# Minibinder substitutions against a Bacteroides putative tail fiber protein

The target was the putative tail fiber protein gp53-like C-terminal domain-containing protein from Bacteroides.

Target sequence: MIQWGKKAGGSSYQGTITLPLSFYDDYYSLACSAIKGNTIDLSSWVVNYLKKTKSSFNYICTYAAEGNGQSSSEFHWIAIGRWK

Starting minibinder: SLRNRRRARLLIRIVRRKLKESGFSKKKREIGMEYFENFIRVLEERNMLIKSEKDVREVAKGKFTFYPKKGVFVLQ

Predicted structure:
């Protein structure tokens, strides 16, 4: 099963994406990529996932202030794994 | 690796064909395909594409769904 989309920009640099369909287990591949629209020239926006379950993943968005920076910008994501 | 490139290209071809067969609008197909290709290439470059060729061929049997509230494309 492959699921992909984007997280809209918001007020929080961390949160949870709930998947519309659950994977078989938490053993699925996940990639996230920050989207820079009209962002000033800060070259190091990073989206990481902290933890995932079969039905969700937790994300944190930071920028190059040694993990202390906040980013509420949108990002794209893709998840690939077993559904049964 | 060369295996990952082959798997990525095969997966991209399969998903493009299934989007074309899905009955989605041309605009929705283009958006869905653009995001998908970019991420598969990222996963391939990072050696994170864990699907075998057999698993990639199983995707050809899948069905496309779009979840408008979440803005999520699903192929299962």
């Amino acid at each position: 099963m492959i699921q992909w989309g984007k997280k809209a920009g918001g007020s929080s640099y961390q949160g949870t994406i709930t998947l519309p369909l659950s994977f078989y287990d938490d053993y699925y591949s996940l990639a996230c990529s920050a989207i820079k629209g009209n962002t000033i020239d800060l070259s190091s926006w990073v989206v990481n996932y902290l933890k995932k379950t079969k039905s969700s993943f937790n994300y944190i968005c930071t920028y190059a202030a040694e993990g202390n920076g906040q980013s509420s910008s949108e990002f794209h994501w893709i998840a690939i794994g077993r559904w049964k | 690796s060369l295996r990952n490139r082959r798997r990525a290209r095969l997966l991209i071809r399969i998903v493009r064909r299934k989007l074309k067969e899905s009955g989605f609008s041309k605009k929705k197909r283009e958006i869905g395909m653009e995001y998908f290709e970019n991420f598969i290439r990222v996963l391939e470059e990072r050696n994170m594409l864990i699907k075998s060729e057999k698993d990639v061929r199983e995707v050809a049997k899948g069905k496309f769904t779009f979840y408008p509230k979440k803005g999520v494309f699903v192929l299962q």

All binding outcomes rest on the assessment of predicted interfaces, so structures and outcomes alike were computed, not measured.

## Binder strand 2 and helix 2

The first mutant combined K70S and V72L, and its predicted binding was weaker than that of the start, which remained the current lead. Binder Lys70 had hydrogen-bonded to the backbone of target Thr18 and touched Pro20, while binder Val72 lay against target Pro20 and Trp77. The mutant could not be placed reliably, and neither substitution could be singled out.

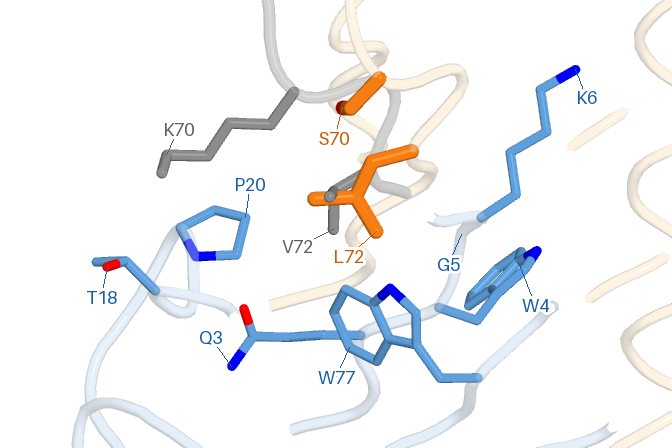
K70S and V72L near target Thr18, Pro20 and Trp77, with old side chains gray, new ones orange and target residues blue. Each close-up shows one of several predicted models, with close polar atoms joined by dashes; the text goes by what most predictions agree on, which may be fewer bonds.

Y35R with L43K, in helix 2, was modelled as an affinity-reducing change. Binder Tyr35 had rested on target His76, and Leu43 on target Ala31 and Ile80. No dependable complex emerged, perhaps because positive charges suited this largely nonpolar surface poorly.

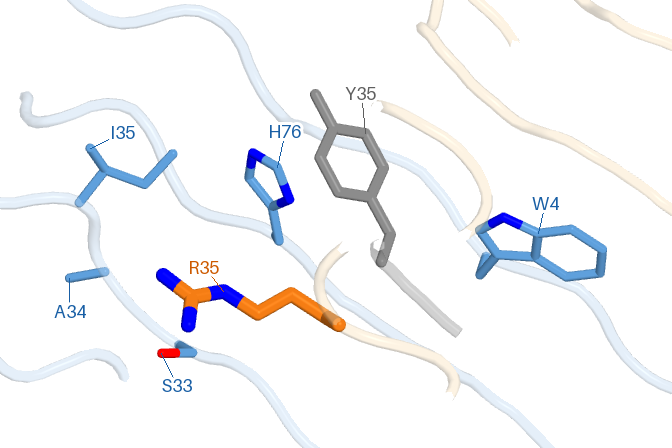
Y35R near target Trp4, Ser33 and His76.

The binder with L75V was expected to bind about as avidly as the current lead. This strand 2 position kept its backbone hydrogen bond to target Ile2, an interaction available to either residue. Valine added side-chain contact with Ile2 without evident benefit.

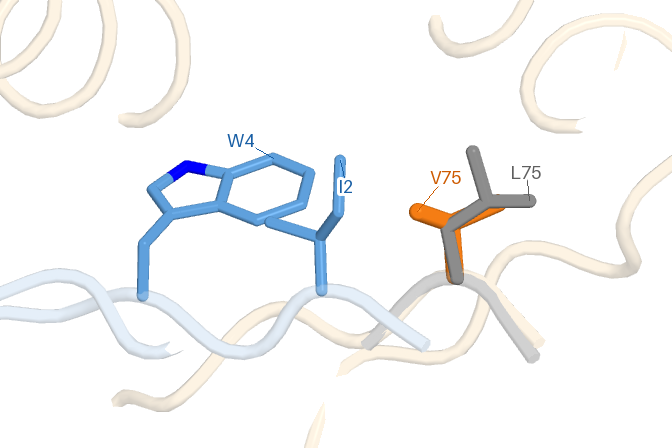
L75V beside target Ile2 and Trp4.

The Y35F mutant was predicted to bind about as well as the current lead. Both rings lay against target His76, suggesting that the tyrosine hydroxyl contributed little.

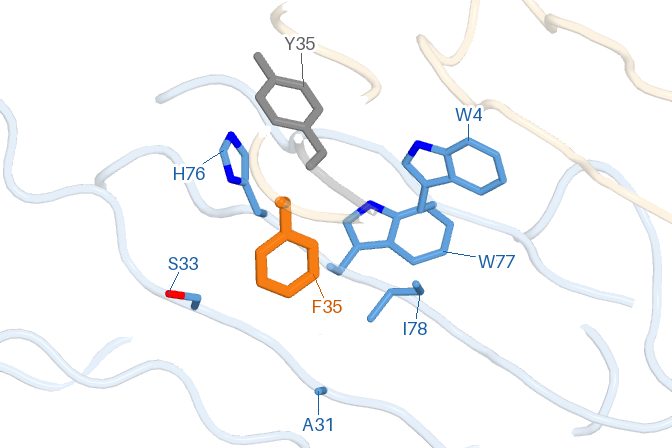
Y35F near target His76, Trp77 and Ile78.

## Around target Trp4

Incorporating F64Q sharply reduced predicted affinity. Binder Phe64, in strand 1, had packed against target Trp4, and the mutant had no reliable placement. A polar amide was probably a poor partner for the indole ring.

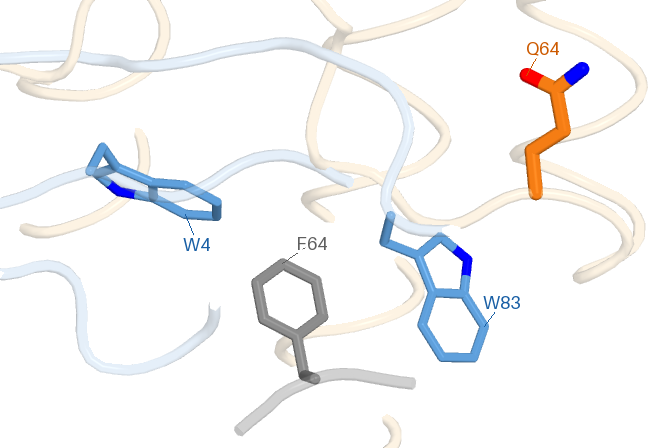
F64Q laid onto the earlier design's pose, with target Trp4 and Trp83.

For G32I with G71V, predicted binding was greatly weakened. Binder Gly32, in helix 2, had hydrogen-bonded through its backbone to target Trp4, while Gly71, in strand 2, grazed target Trp4, Gly5 and Lys6. Branched side chains may have crowded these sites, but the mutant complex was uncertain and the two effects were inseparable.

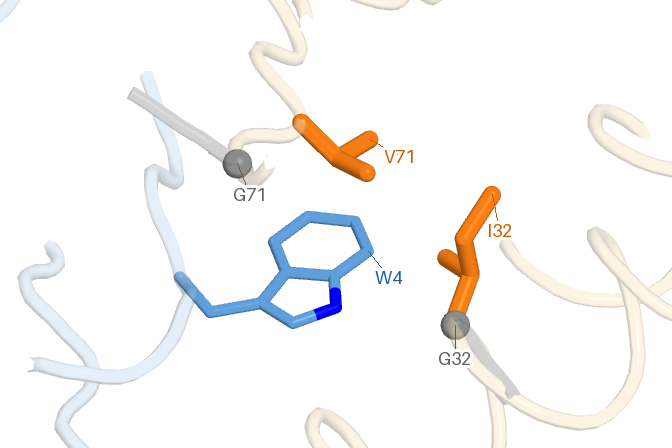
G32I and G71V laid onto the earlier design's pose, with target Trp4.

F64V was computed to be an affinity-enhancing change, and this mutant became the current lead. Valine only brushed target Trp4, but binder Tyr35 gained contacts with target Gly5 and Lys6, and binder Lys70 with target Leu19. A smaller side chain that, unlike glutamine, stayed nonpolar may have let the binder settle more favorably.

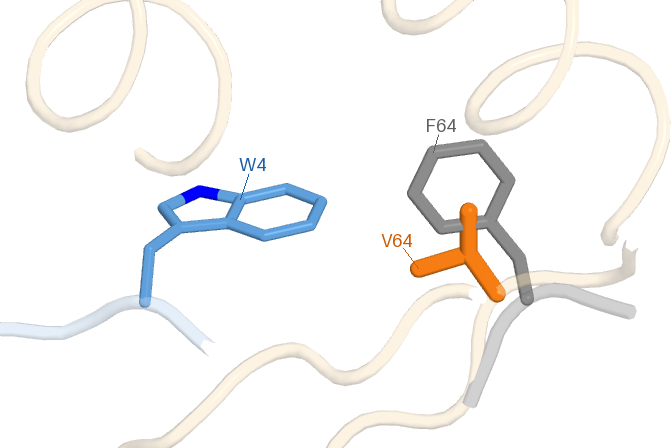
F64V beside target Trp4.

## Helix 2 against the target strands

With F39A added, the binder was expected to bind far more avidly, and the substitution was carried forward. Binder Phe39 had covered target Ala31, Cys32, Ser33, Trp77 and Ile78, whereas alanine touched His76, Trp77 and Ile78. Along the helix, binder Ile40 now reached target Ile78, Val42 reached target Ala31, and Arg46 hydrogen-bonded to target Asn48. The bulky ring had probably held the helix away from these strands.

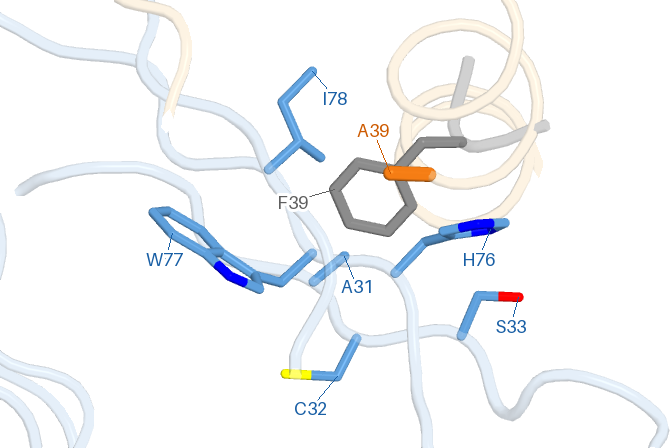
F39A among target Ala31, Cys32, Ser33, His76, Trp77 and Ile78.

## The binder strands and the target's N-terminal strand

The mutant carrying F73N and Q76I was predicted to bind far worse than the current lead. Binder Phe73 had met target Trp4 through both backbone hydrogen bonding and side-chain packing, and binder Gln76 had touched target Met1. Loss of the aromatic ring was a plausible cause, although this pair gave no trustworthy structure to inspect.

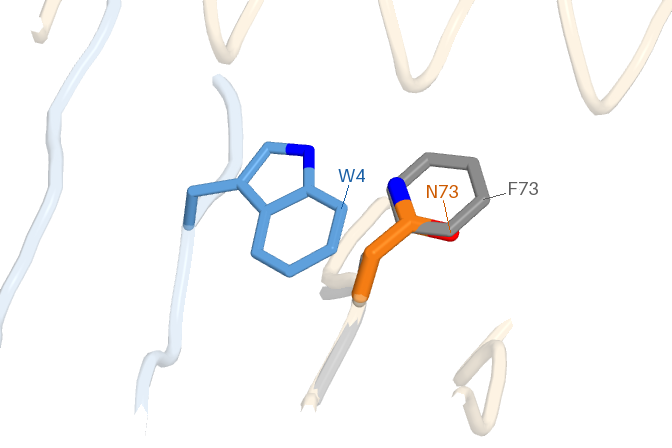
F73N beside target Trp4.

Incorporating V64L did not appreciably alter predicted affinity. Binder Val64 by now packed against target Trp4, and leucine did likewise, suggesting that either aliphatic residue fitted.

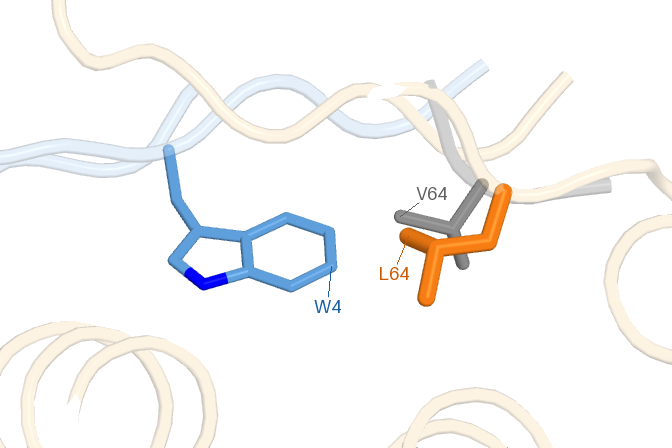
V64L beside target Trp4.

For I40L with G71D, predicted binding improved, and both substitutions entered the current lead. Binder Leu40 retained the contact with target Ile78. Asp71 formed a backbone hydrogen bond with target Lys6, which glycine had only skimmed, while binder Glu34 gained packing and Asn38 a hydrogen bond with target His76. Longer strand pairing may have helped, but neither substitution was tested alone.

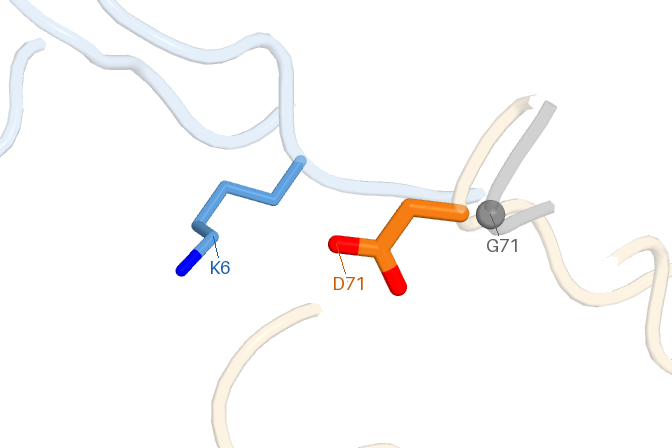
G71D beside target Lys6.

F73I with V74L was modelled as a strongly affinity-reducing change. Binder Ile73 kept the backbone bond and packing with target Trp4, while position 74 retained target Met1 and Gln3 but exchanged Pro20 for Leu21. Binder Asn38 lost its bond to target Ser33 and its packing against His76, and binder Val64 lost target Trp4. The altered side-chain shapes may thus have disturbed the wider fit.

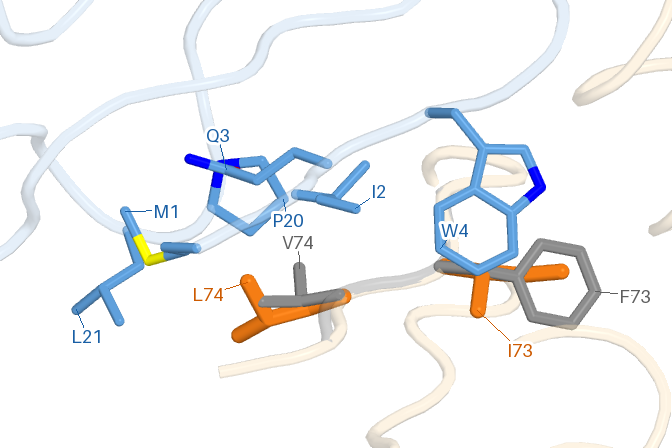
F73I and V74L near target Met1, Gln3, Trp4, Pro20 and Leu21.

The binder with V56I and V72T was expected to bind about as avidly as the current lead. Position 56, in helix 3, had no persistent target contact with either residue. Binder Thr72 preserved valine's contacts with target Pro20 and Trp77.

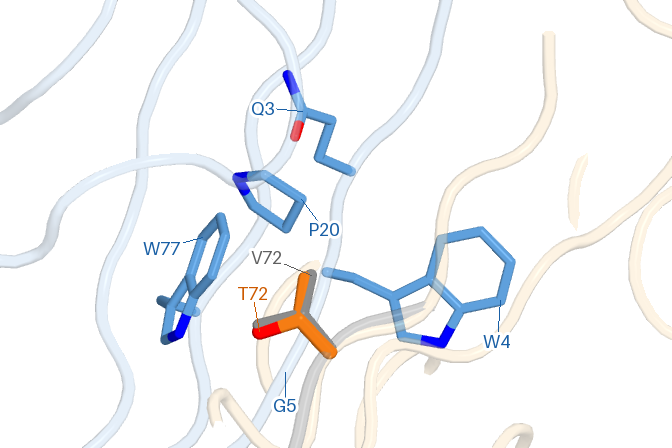
V72T near target Pro20 and Trp77.

The L75M mutant was predicted to bind about as well as the current lead. Methionine kept the backbone bond to target Ile2 and the contact with Trp4, and added packing against Ile2. Binder Ile50 and Val59 also reached target Ile80, but as with L75V, extra contacts brought no clear advantage.

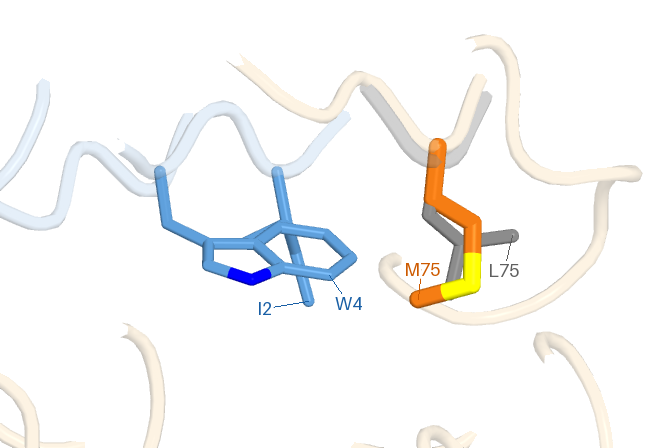
L75M beside target Ile2 and Trp4.

Incorporating Q76H left predicted affinity essentially unaltered. At the binder's C-terminus, histidine retained target Met1 and also reached Leu21 and Trp83. The contacts did not explain the lack of gain.

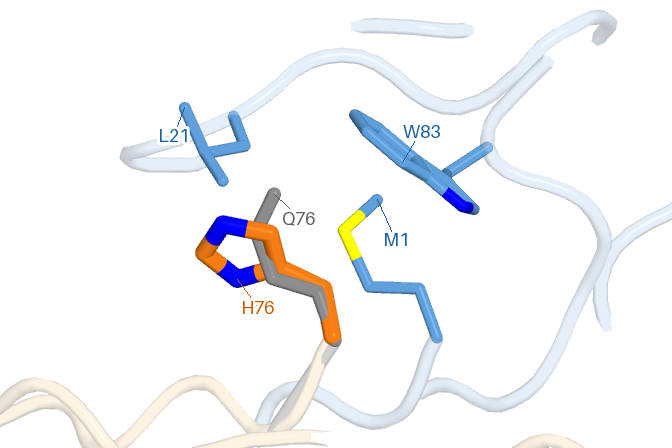
Q76H near target Met1, Leu21 and Trp83.

For F73N alone, predicted binding was greatly weakened. The binder shifted, and its Asn73 paired with the backbone of target Thr16 instead of Trp4. Binder Glu34, Tyr35 and Leu40 lost contacts with target His76, Gly5 and Ile78, respectively, and new contacts elsewhere did not compensate. The phenyl ring therefore appeared to help hold the strand in place.

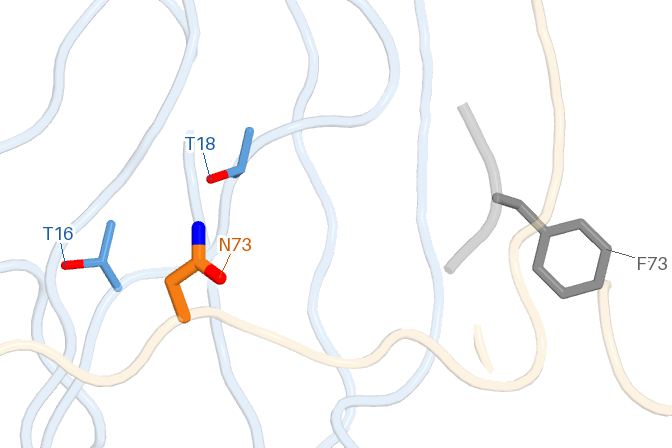
F73N with target Thr16 and Thr18, the old binder laid onto the new pose.

## Around target Pro20

Y67M was computed to be a roughly affinity-neutral change. This strand 1 position rested on target Pro20 before and after, suggesting that nonpolar contact sufficed without an aromatic ring.

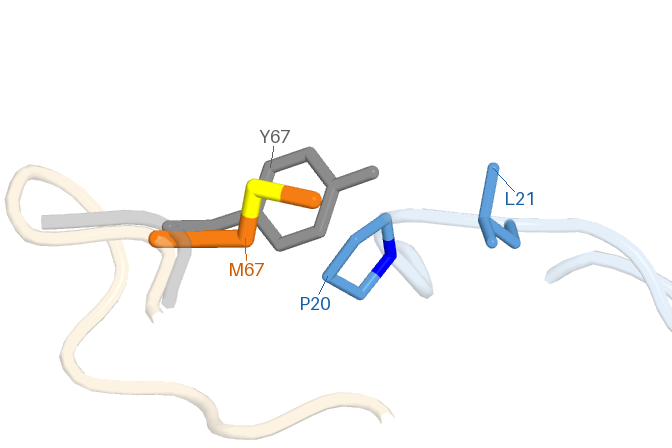
Y67M near target Pro20 and Leu21.

The binder with V72T alone was expected to bind about as avidly as the current lead. Threonine again kept the contacts with target Pro20 and Trp77, probably because it shares valine's branched shape despite its hydroxyl.

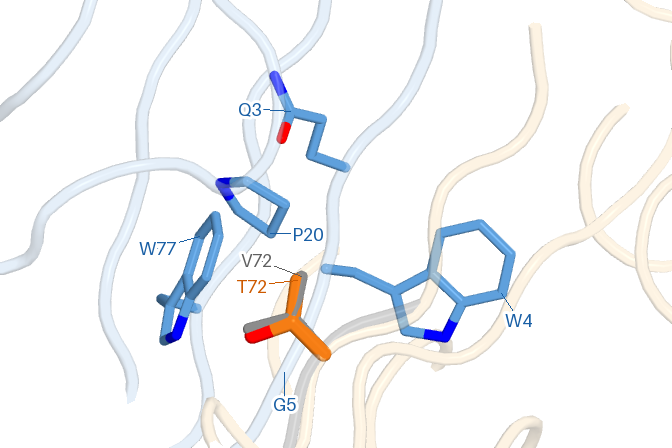
V72T near target Trp4, Pro20 and Trp77.

## The whole interface

The best design carried F39A, I40L, F64V and G71D. Its interface was modelled with confidence, and it was predicted to bind far better than the start.

Final sequence: SLRNRRRARLLIRIVRRKLKESGFSKKKREIGMEYFENALRVLEERNMLIKSEKDVREVAKGKVTFYPKKDVFVLQ

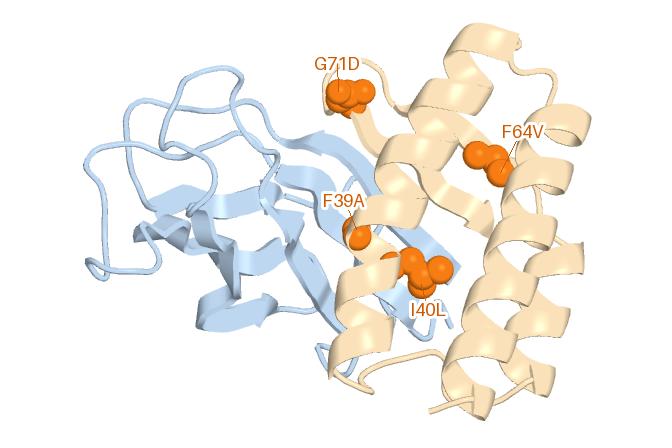
The final complex, with the target pale blue, the binder pale orange and side chains that differ from the start as orange spheres.

The predictions favored a binder strand paired with the backbone of target Ile2, Trp4 and Lys6, with binder Phe73 and an aliphatic valine or leucine at position 64 against Trp4. In helix 2, they favored a small alanine at position 39, with nonpolar neighbors covering target Ala31 and Ile78. Binder Leu40 and Asp71 were favored as a pair. Binder positions 35, 67, 72, 75 and 76 tolerated substitutions that preserved their contacts.

The predictions argued against polar amides at binder positions 64 and 73 and a bulky ring at 39. On the evidence of paired substitutions only, they also disfavored positive charges at 35 and 43, branched residues at 32 and 71, K70S with V72L, and F73I with V74L.